User: An exposed strand on a Campylobacterota esterase offers backbone hydrogen bonds amid a mix of greasy and charged side chains. How can a 70-residue minibinder suit both kinds of surface?

Target: MILYIHGFKSCGRGNKSRALQSYFGDVVAPDLPPSPSKAIHELEKIIQSSEVDLLVGSSLGGYYATYLGQKYDIKAVLINPSTRPFETLKPYIGWQERFCDEDMFEWKEEYIKELFNYDTNNLKKHLFLVLLQTGDEVLDYRIALKKYENQRRIVEYGGNHRFENIEDYLCMIKRFREGNGSHRSV

Starting binder: MSLYRDPDRGLLIYERDGKAVVFIDNPDDPLRVEILREEYDAALAEGLEIRNSEDVVELLRRAEERAARR

Modelled complex:
């Protein structure tokens, strides 16, 4: 089963999760609460109750997938991942509207503090496949390129933060999921 | 369509759809970059040798620098 982890102000259902569902047929994409600790708790319940063999995280969801992949030894695909959301999401403290619906939520200063608990370093080799686009207008791709320097990284010149061409990567994602790299079975 | 291959370095460069795909299959620092073929050609014309991931990062830096000058 693939667990899809959405980003800030997003929802479980979107273009990327639909593309994954269409190609793989075995995708769970929950709507996460705004609190990082509650979001991680919900994701952990799914991991512990199901056979999750791949995480796929976009932006903030990539930050979460890094933590969870490392903790549970699960391969993760990271799509334009956020690496320092405790810095980049601090200006967003206050009321926010979700992109996927009209629901409002408060992004709280305490959530910034919660994010620090999931800052993940000394990454296991071969655990992550990192997909970056140099045209990302929200995040500087070079920060992620450095953070994941011991991982498989695919950098496309151009593109944007939304990563609108995930379909071009589905075959590579399948090969990564089925490979023997970070998986304990050899 | 292969443009260059160095198996001892794990280096493969090929063209796809007007892009150069630069692939370094080094288990310690694996990297794949897709860039416009013209940016790849320009970097080689400037004398860039691509042997490792640092050289591939320099390829990207030069492409970004040229774009900023336009």
């Amino acid at each position: 089963m693939i667990l899809y982890i959405h980003g800030f102000k997003s929802c479980g259902r979107g273009n990327k999760s639909r593309a994954l569902q269409s190609y793989f047929g075995d995708v769970v994409a929950p709507d996460l609460p705004p609190s990082p600790s509650k979001a991680i708790h919900e994701l952990e319940k799914i991991i512990q109750s199901s056979e999750v063999d791949l995480l796929v995280g976009s932006s903030l969801g990539g930050y979460y997938a890094t933590y969870l992949g490392q903790k549970y030894d699960i391969k993760a695909v990271l799509i334009n991942p956020s690496t320092r959301p405790f810095e980049t999401l601090k200006p967003y403290i206050g009321w926010q509207e979700r992109f996927c619906d009209e629901d409002m939520f408060e992004w709280k200063e305490e959530y910034i503090k919660e994010l620090f608990n999931y800052d993940t370093n000394n990454l296991k080799k071969h655990l992550f496949l990192v997909l970056l686009q140099t045209g990302d207008e929200v995040l500087d791709y070079r920060i992620a390129l450095k953070k994941y320097e011991n991982q498989r990284r695919i950098v496309e010149y151009g593109g944007n933060h939304r990563f609108e061409n995930i379909e071009d990567y589905l075959c590579m994602i399948k090969r990564f999921r089925e490979g023997n790299g970070s998986h304990r079975s050899v | 369509m292969s443009l260059y291959r160095d198996p001892d370095r794990g280096l493969l460069i090929y063209e796809r759809d007007g892009k150069a795909v630069v692939f370094i299959d080094n288990p310690d620092d694996p990297l794949r970059v897709e860039i416009l073929r013209e940016e790849y050609d320009a970097a080689l014309a400037e004398g860039l040798e691509i042997r490792n991931s640092e050289d591939v990062v320099e390829l990207l830096r030069r492409a970004e620098e040229r774009a900023a000058r336009r």

Reply: All structures and binding outcomes here are computed predictions, not measurements. The binder's fourth strand pairs with the target's backbone from Arg153 to Tyr157, while its second helix rests against target Tyr141, Val155 and Tyr157. Binder Lys19, Asp28 and Asp29 form salt bridges with target Glu156, Lys125 and Arg153, respectively.

User: What does D28T+E64W do?

Reply: Predicted binding is far weaker. Before, binder Asp28 reached from a loop to target Lys125, and Glu64, on the second helix, lay against target Tyr141 and hydrogen-bonded to it. The mutant cannot be placed reliably on the target, so there are no new contacts to interpret, and neither mutation can be blamed separately.

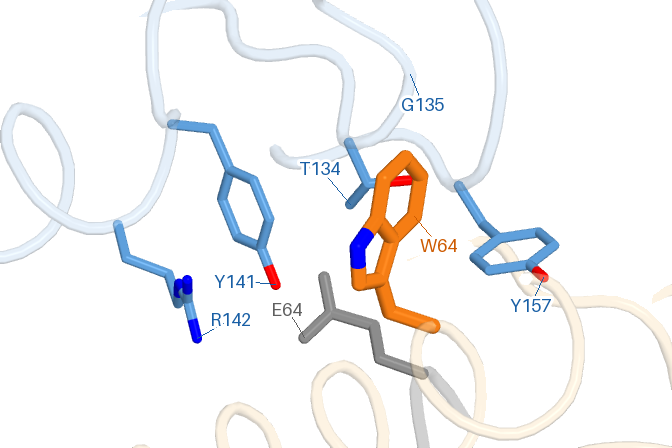
E64W near target Tyr141, Arg142 and Tyr157, with the old side chain gray, the new one orange and target residues blue. In every panel, a dashed line is a polar contact in that particular model; the description keeps to bonds found in a majority of the models.

User: And E64W alone?

Reply: Predicted binding is essentially unchanged. The tryptophan trades target Tyr141 for Arg142, contacts around target Tyr157 rearrange, and binder Lys19 loses its salt bridge. Gains may offset losses. This implicates D28T, alone or in combination, in the previous drop. The starting sequence remains the working design.

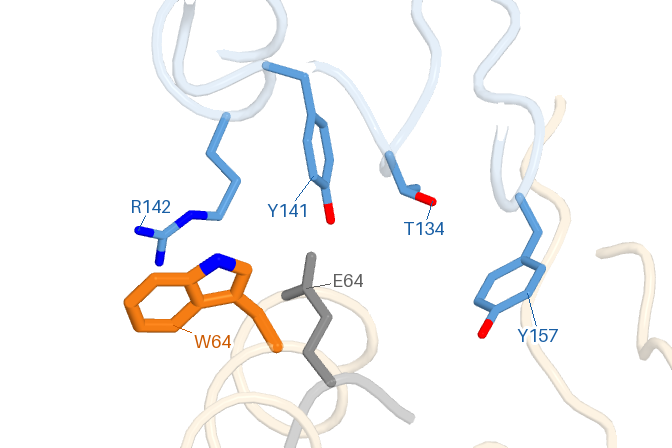
E64W beside target Thr134, Tyr141, Arg142 and Tyr157.

User: How does E34I fare?

Reply: It is far superior by the score and becomes the working design. Binder position 34, in the pairing strand, keeps its backbone hydrogen bonds to target Val155 and Tyr157, and now also packs against target Ile154 and Glu156, although binder Val33 slips off Val155. Isoleucine favors strand geometry and removes a negative charge beside Glu156; either effect could add to the benefit of packing.

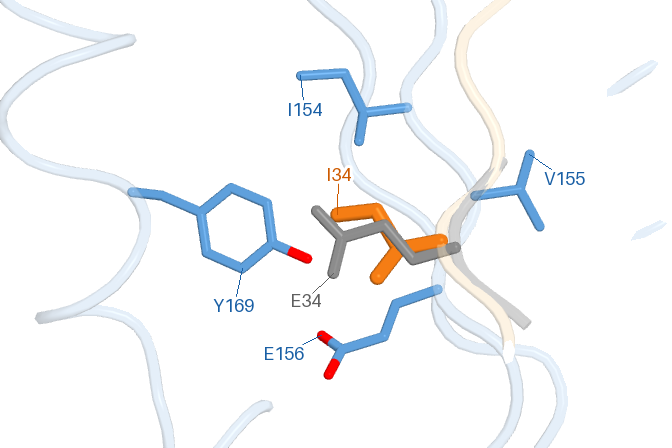
E34I with target Ile154, Val155, Glu156 and Tyr169.

User: What about E64Q+R70V?

Reply: This mutant has weaker predicted binding and is set aside. Binder Gln64 retains the hydrogen bond and packing with target Tyr141, and the binder's terminal residue has no lasting target contact as either arginine or valine. The contacts don't explain the decline, and either mutation could be responsible.

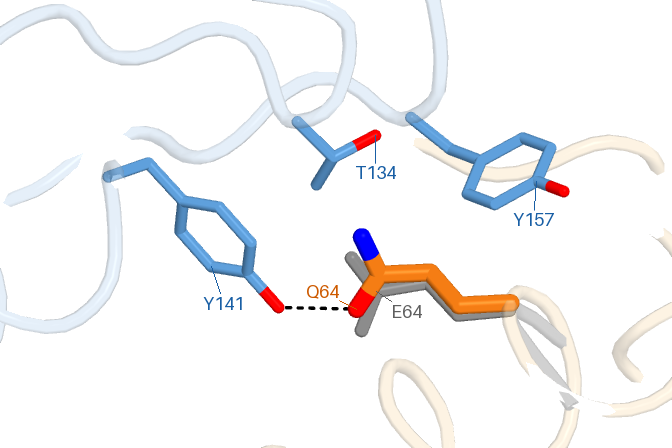
E64Q near target Thr134, Tyr141 and Tyr157.

User: What happens with E64I?

Reply: Predicted binding is much weaker, so Glu64 stays. Isoleucine touches target Thr134, Tyr141 and Tyr157, and binder Leu60 gains packing too. However, the hydrogen bond to Tyr141 disappears, as does one between binder Ala63's backbone and Tyr157. Since tryptophan was tolerated earlier without the Tyr141 bond, the trouble may be isoleucine's branching near the backbone, which suits helices poorly.

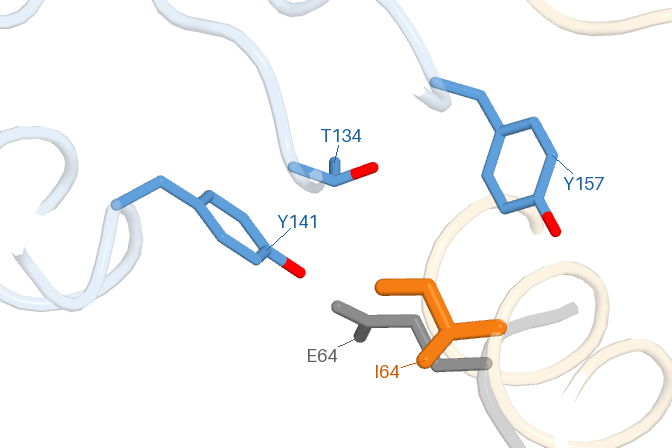
E64I alongside target Thr134, Tyr141 and Tyr157.

User: And L60I, in the same helix?

Reply: The mutant is level by the score and is not carried forward. Binder Leu60 touches target Val155 and Tyr157; isoleucine keeps Val155 and exchanges Tyr157 for Thr134. One nonpolar contact apparently substitutes for another.

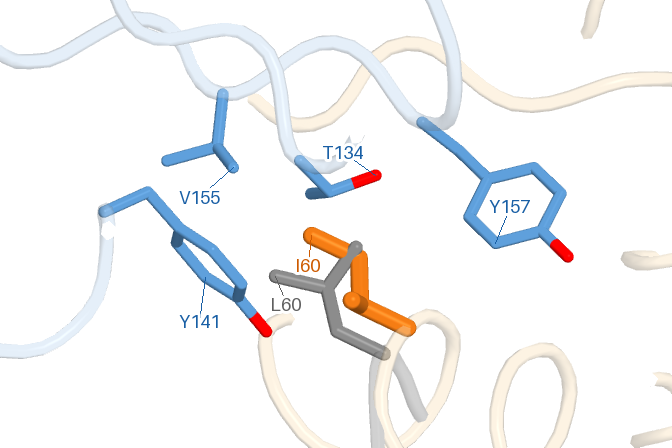
L60I among target Thr134, Tyr141, Val155 and Tyr157.

User: What comes of P30Q?

Reply: Predicted binding is stronger, and the working design takes this mutation. Binder Pro30, early in the pairing strand, rested on target Gln151 and Arg152. Glutamine keeps the Arg152 contact and adds a backbone hydrogen bond with target Arg153. Unlike proline, it has a backbone NH, so better strand pairing is a plausible cause. Meanwhile, target Lys125 exchanges its salt bridge with binder Asp28 for a hydrogen bond to binder Pro27's backbone, suggesting that bridge is dispensable.

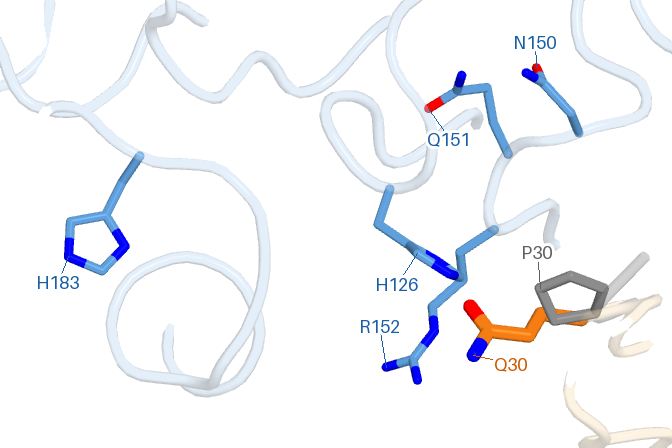
P30Q near target Gln151, Arg152 and His183.

User: Does E39R change anything?

Reply: It is inferior by the score, so Glu39 remains. This position, in the binder's first helix, only grazes target Tyr157 with either side chain. The contacts offer no explanation.

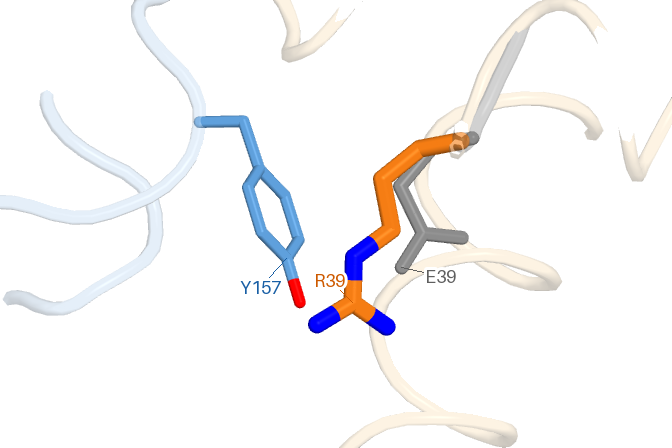
E39R with target Tyr157.

User: How about A63V?

Reply: Predicted binding is weaker, and the mutation is dropped. Valine, in the binder's second helix, still touches target Tyr157 but loses the backbone hydrogen bond that alanine made to it. The bond from binder Pro27 to target Lys125 also goes. A bulkier, branched residue may keep the helix from seating closely.

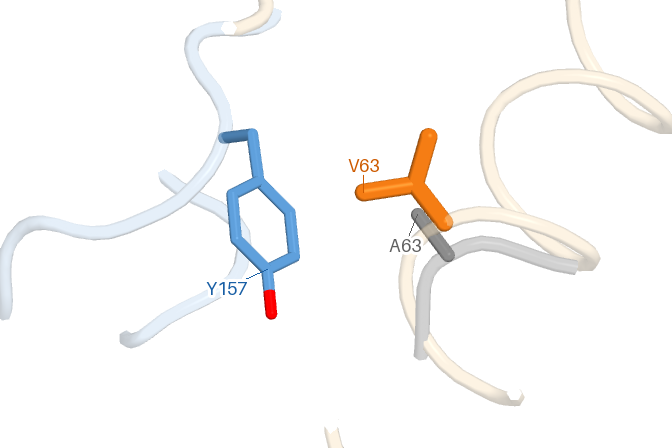
A63V beside target Tyr157.

User: What does F23D+L36P give?

Reply: Predicted binding is stronger, and both mutations enter the working design. In the binder's third strand, Phe23 had no persistent target contact, whereas aspartate forms salt bridges with target Arg152 and Arg184. In the pairing strand, Pro36 settles against target Tyr157, which leucine only brushed. Less favorably, binder Arg32 now lies near the similarly charged Arg152, and binder Pro27 loses its hydrogen bond. Charge pairing and ring packing could both help, but neither mutation is isolated.

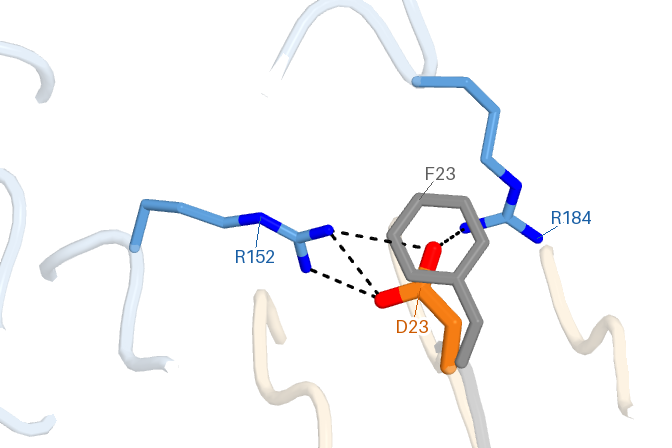
F23D with target Arg152 and Arg184.

User: And D23P from there?

Reply: That mutant is far inferior by the score and is discarded. Proline loses both arginine salt bridges and holds no steady contact, though some contacts form elsewhere. Phenylalanine lacked those bridges too, so the size of the drop may reflect proline distorting the binder's third strand.

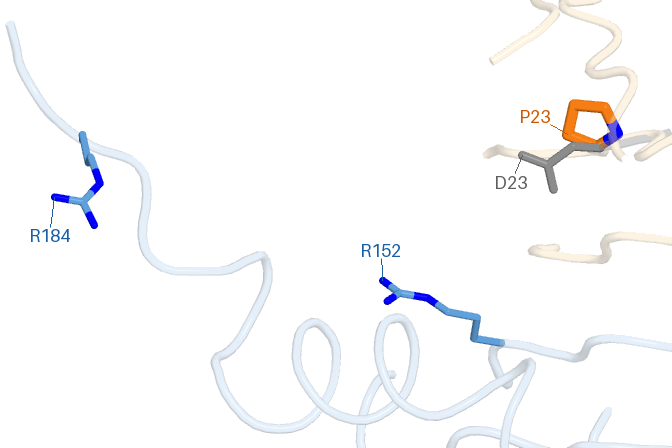
D23P near target Arg152 and Arg184.

User: What is the effect of L11I?

Reply: Predicted binding is about the same, and Leu11 stays. In the binder's second strand, leucine just skims target Arg184 and isoleucine makes no lasting contact, so little seems to be at stake.

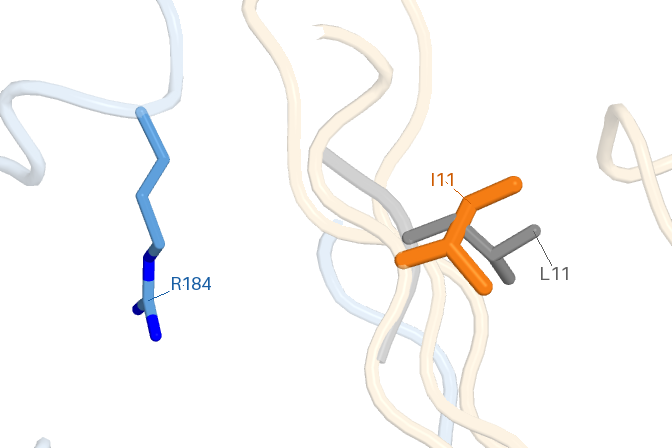
L11I with target Arg184.

User: How does I35M compare?

Reply: It is comparable by the score, leaving the working design as it is. Both side chains lean from the pairing strand onto target Tyr157. New contacts from binder Asp25 to target Arg184 and from binder Gln30 to target His183 bring no evident advantage.

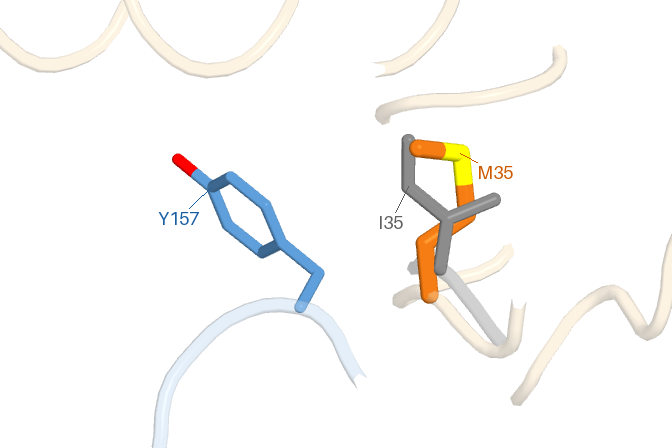
I35M beside target Tyr157.

User: What about D23N?

Reply: Predicted binding holds steady, and Asp23 is retained. Asparagine gives up the salt bridges to target Arg152 and Arg184, but binder Asp25 picks up Arg152, perhaps compensating. A charge at position 23 therefore looks unnecessary, and L36P may have contributed to the earlier gain.

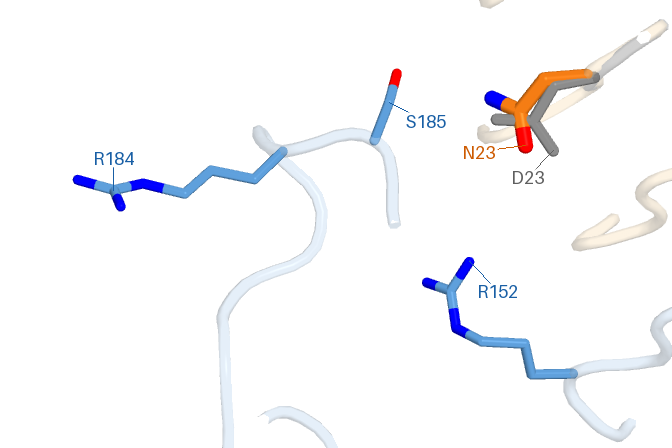
D23N near target Arg152, Arg184 and Ser185.

User: And D25T+R32D?

Reply: Predicted binding is weaker, so neither is kept. In the pairing strand, binder Asp32 preserves the backbone bonds and the contact with target Ile154, and turns a like-charge encounter with target Arg152 into a salt bridge. Binder Asp28 also regains target Lys125. Yet binder Asp23 loses Arg152, and Thr25, in the third strand, gives up faint contacts with target Arg152, His183 and Arg184. The new bridge may merely replace an existing one; which mutation causes the decline is unresolved.

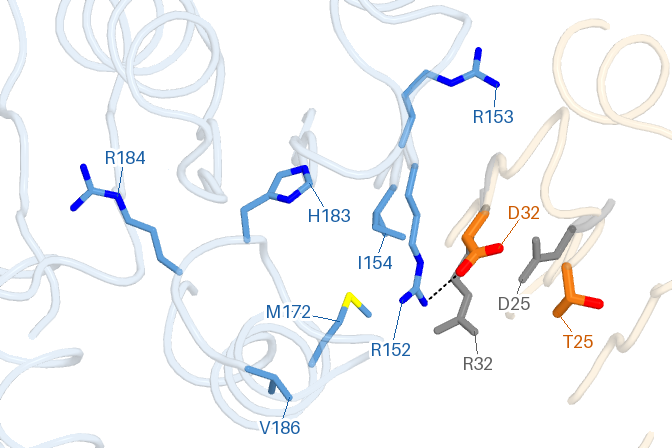
D25T+R32D with target Arg152, Ile154, His183 and Arg184.

User: Which design comes out best overall?

Reply: The one carrying F23D+P30Q+E34I+L36P, whose predicted binding is far stronger than the starting binder's, with a confidently modelled interface.

Final binder: MSLYRDPDRGLLIYERDGKAVVDIDNPDDQLRVIIPREEYDAALAEGLEIRNSEDVVELLRRAEERAARR

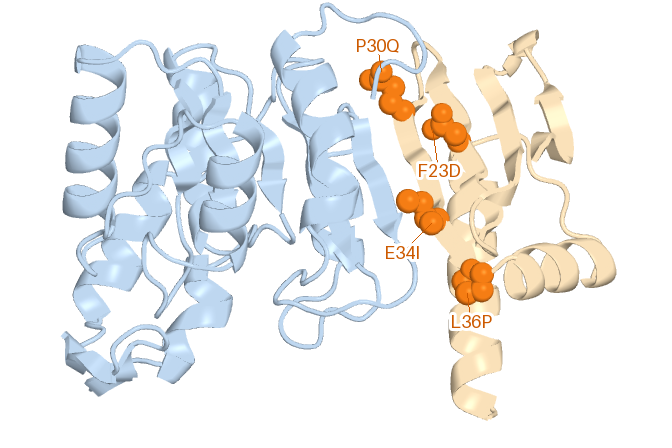
The whole complex, with the target pale blue, the binder pale orange and side chains that differ from the start as orange spheres.

User: What does this target want from a binder?

Reply: The predictions favor a strand whose backbone pairs with target Arg153, Val155 and Tyr157 through binder positions 30, 32 and 34. They prefer glutamine to proline at 30, and nonpolar isoleucine to glutamate at 34, beside target Glu156. Nonpolar binder residues at 35, 36 and 60 cover target Tyr157 and Val155, with small alanine at 63 close to Tyr157. Glutamate at 64 suits target Tyr141, although tryptophan is tolerated in the starting design. An acidic side chain at binder 23 or 25 appears to complement target Arg152.

The predictions disfavor proline at binder position 23, valine at 63, isoleucine at 64 and arginine at 39. They also caution against adding packing or salt bridges at the expense of interactions already in place.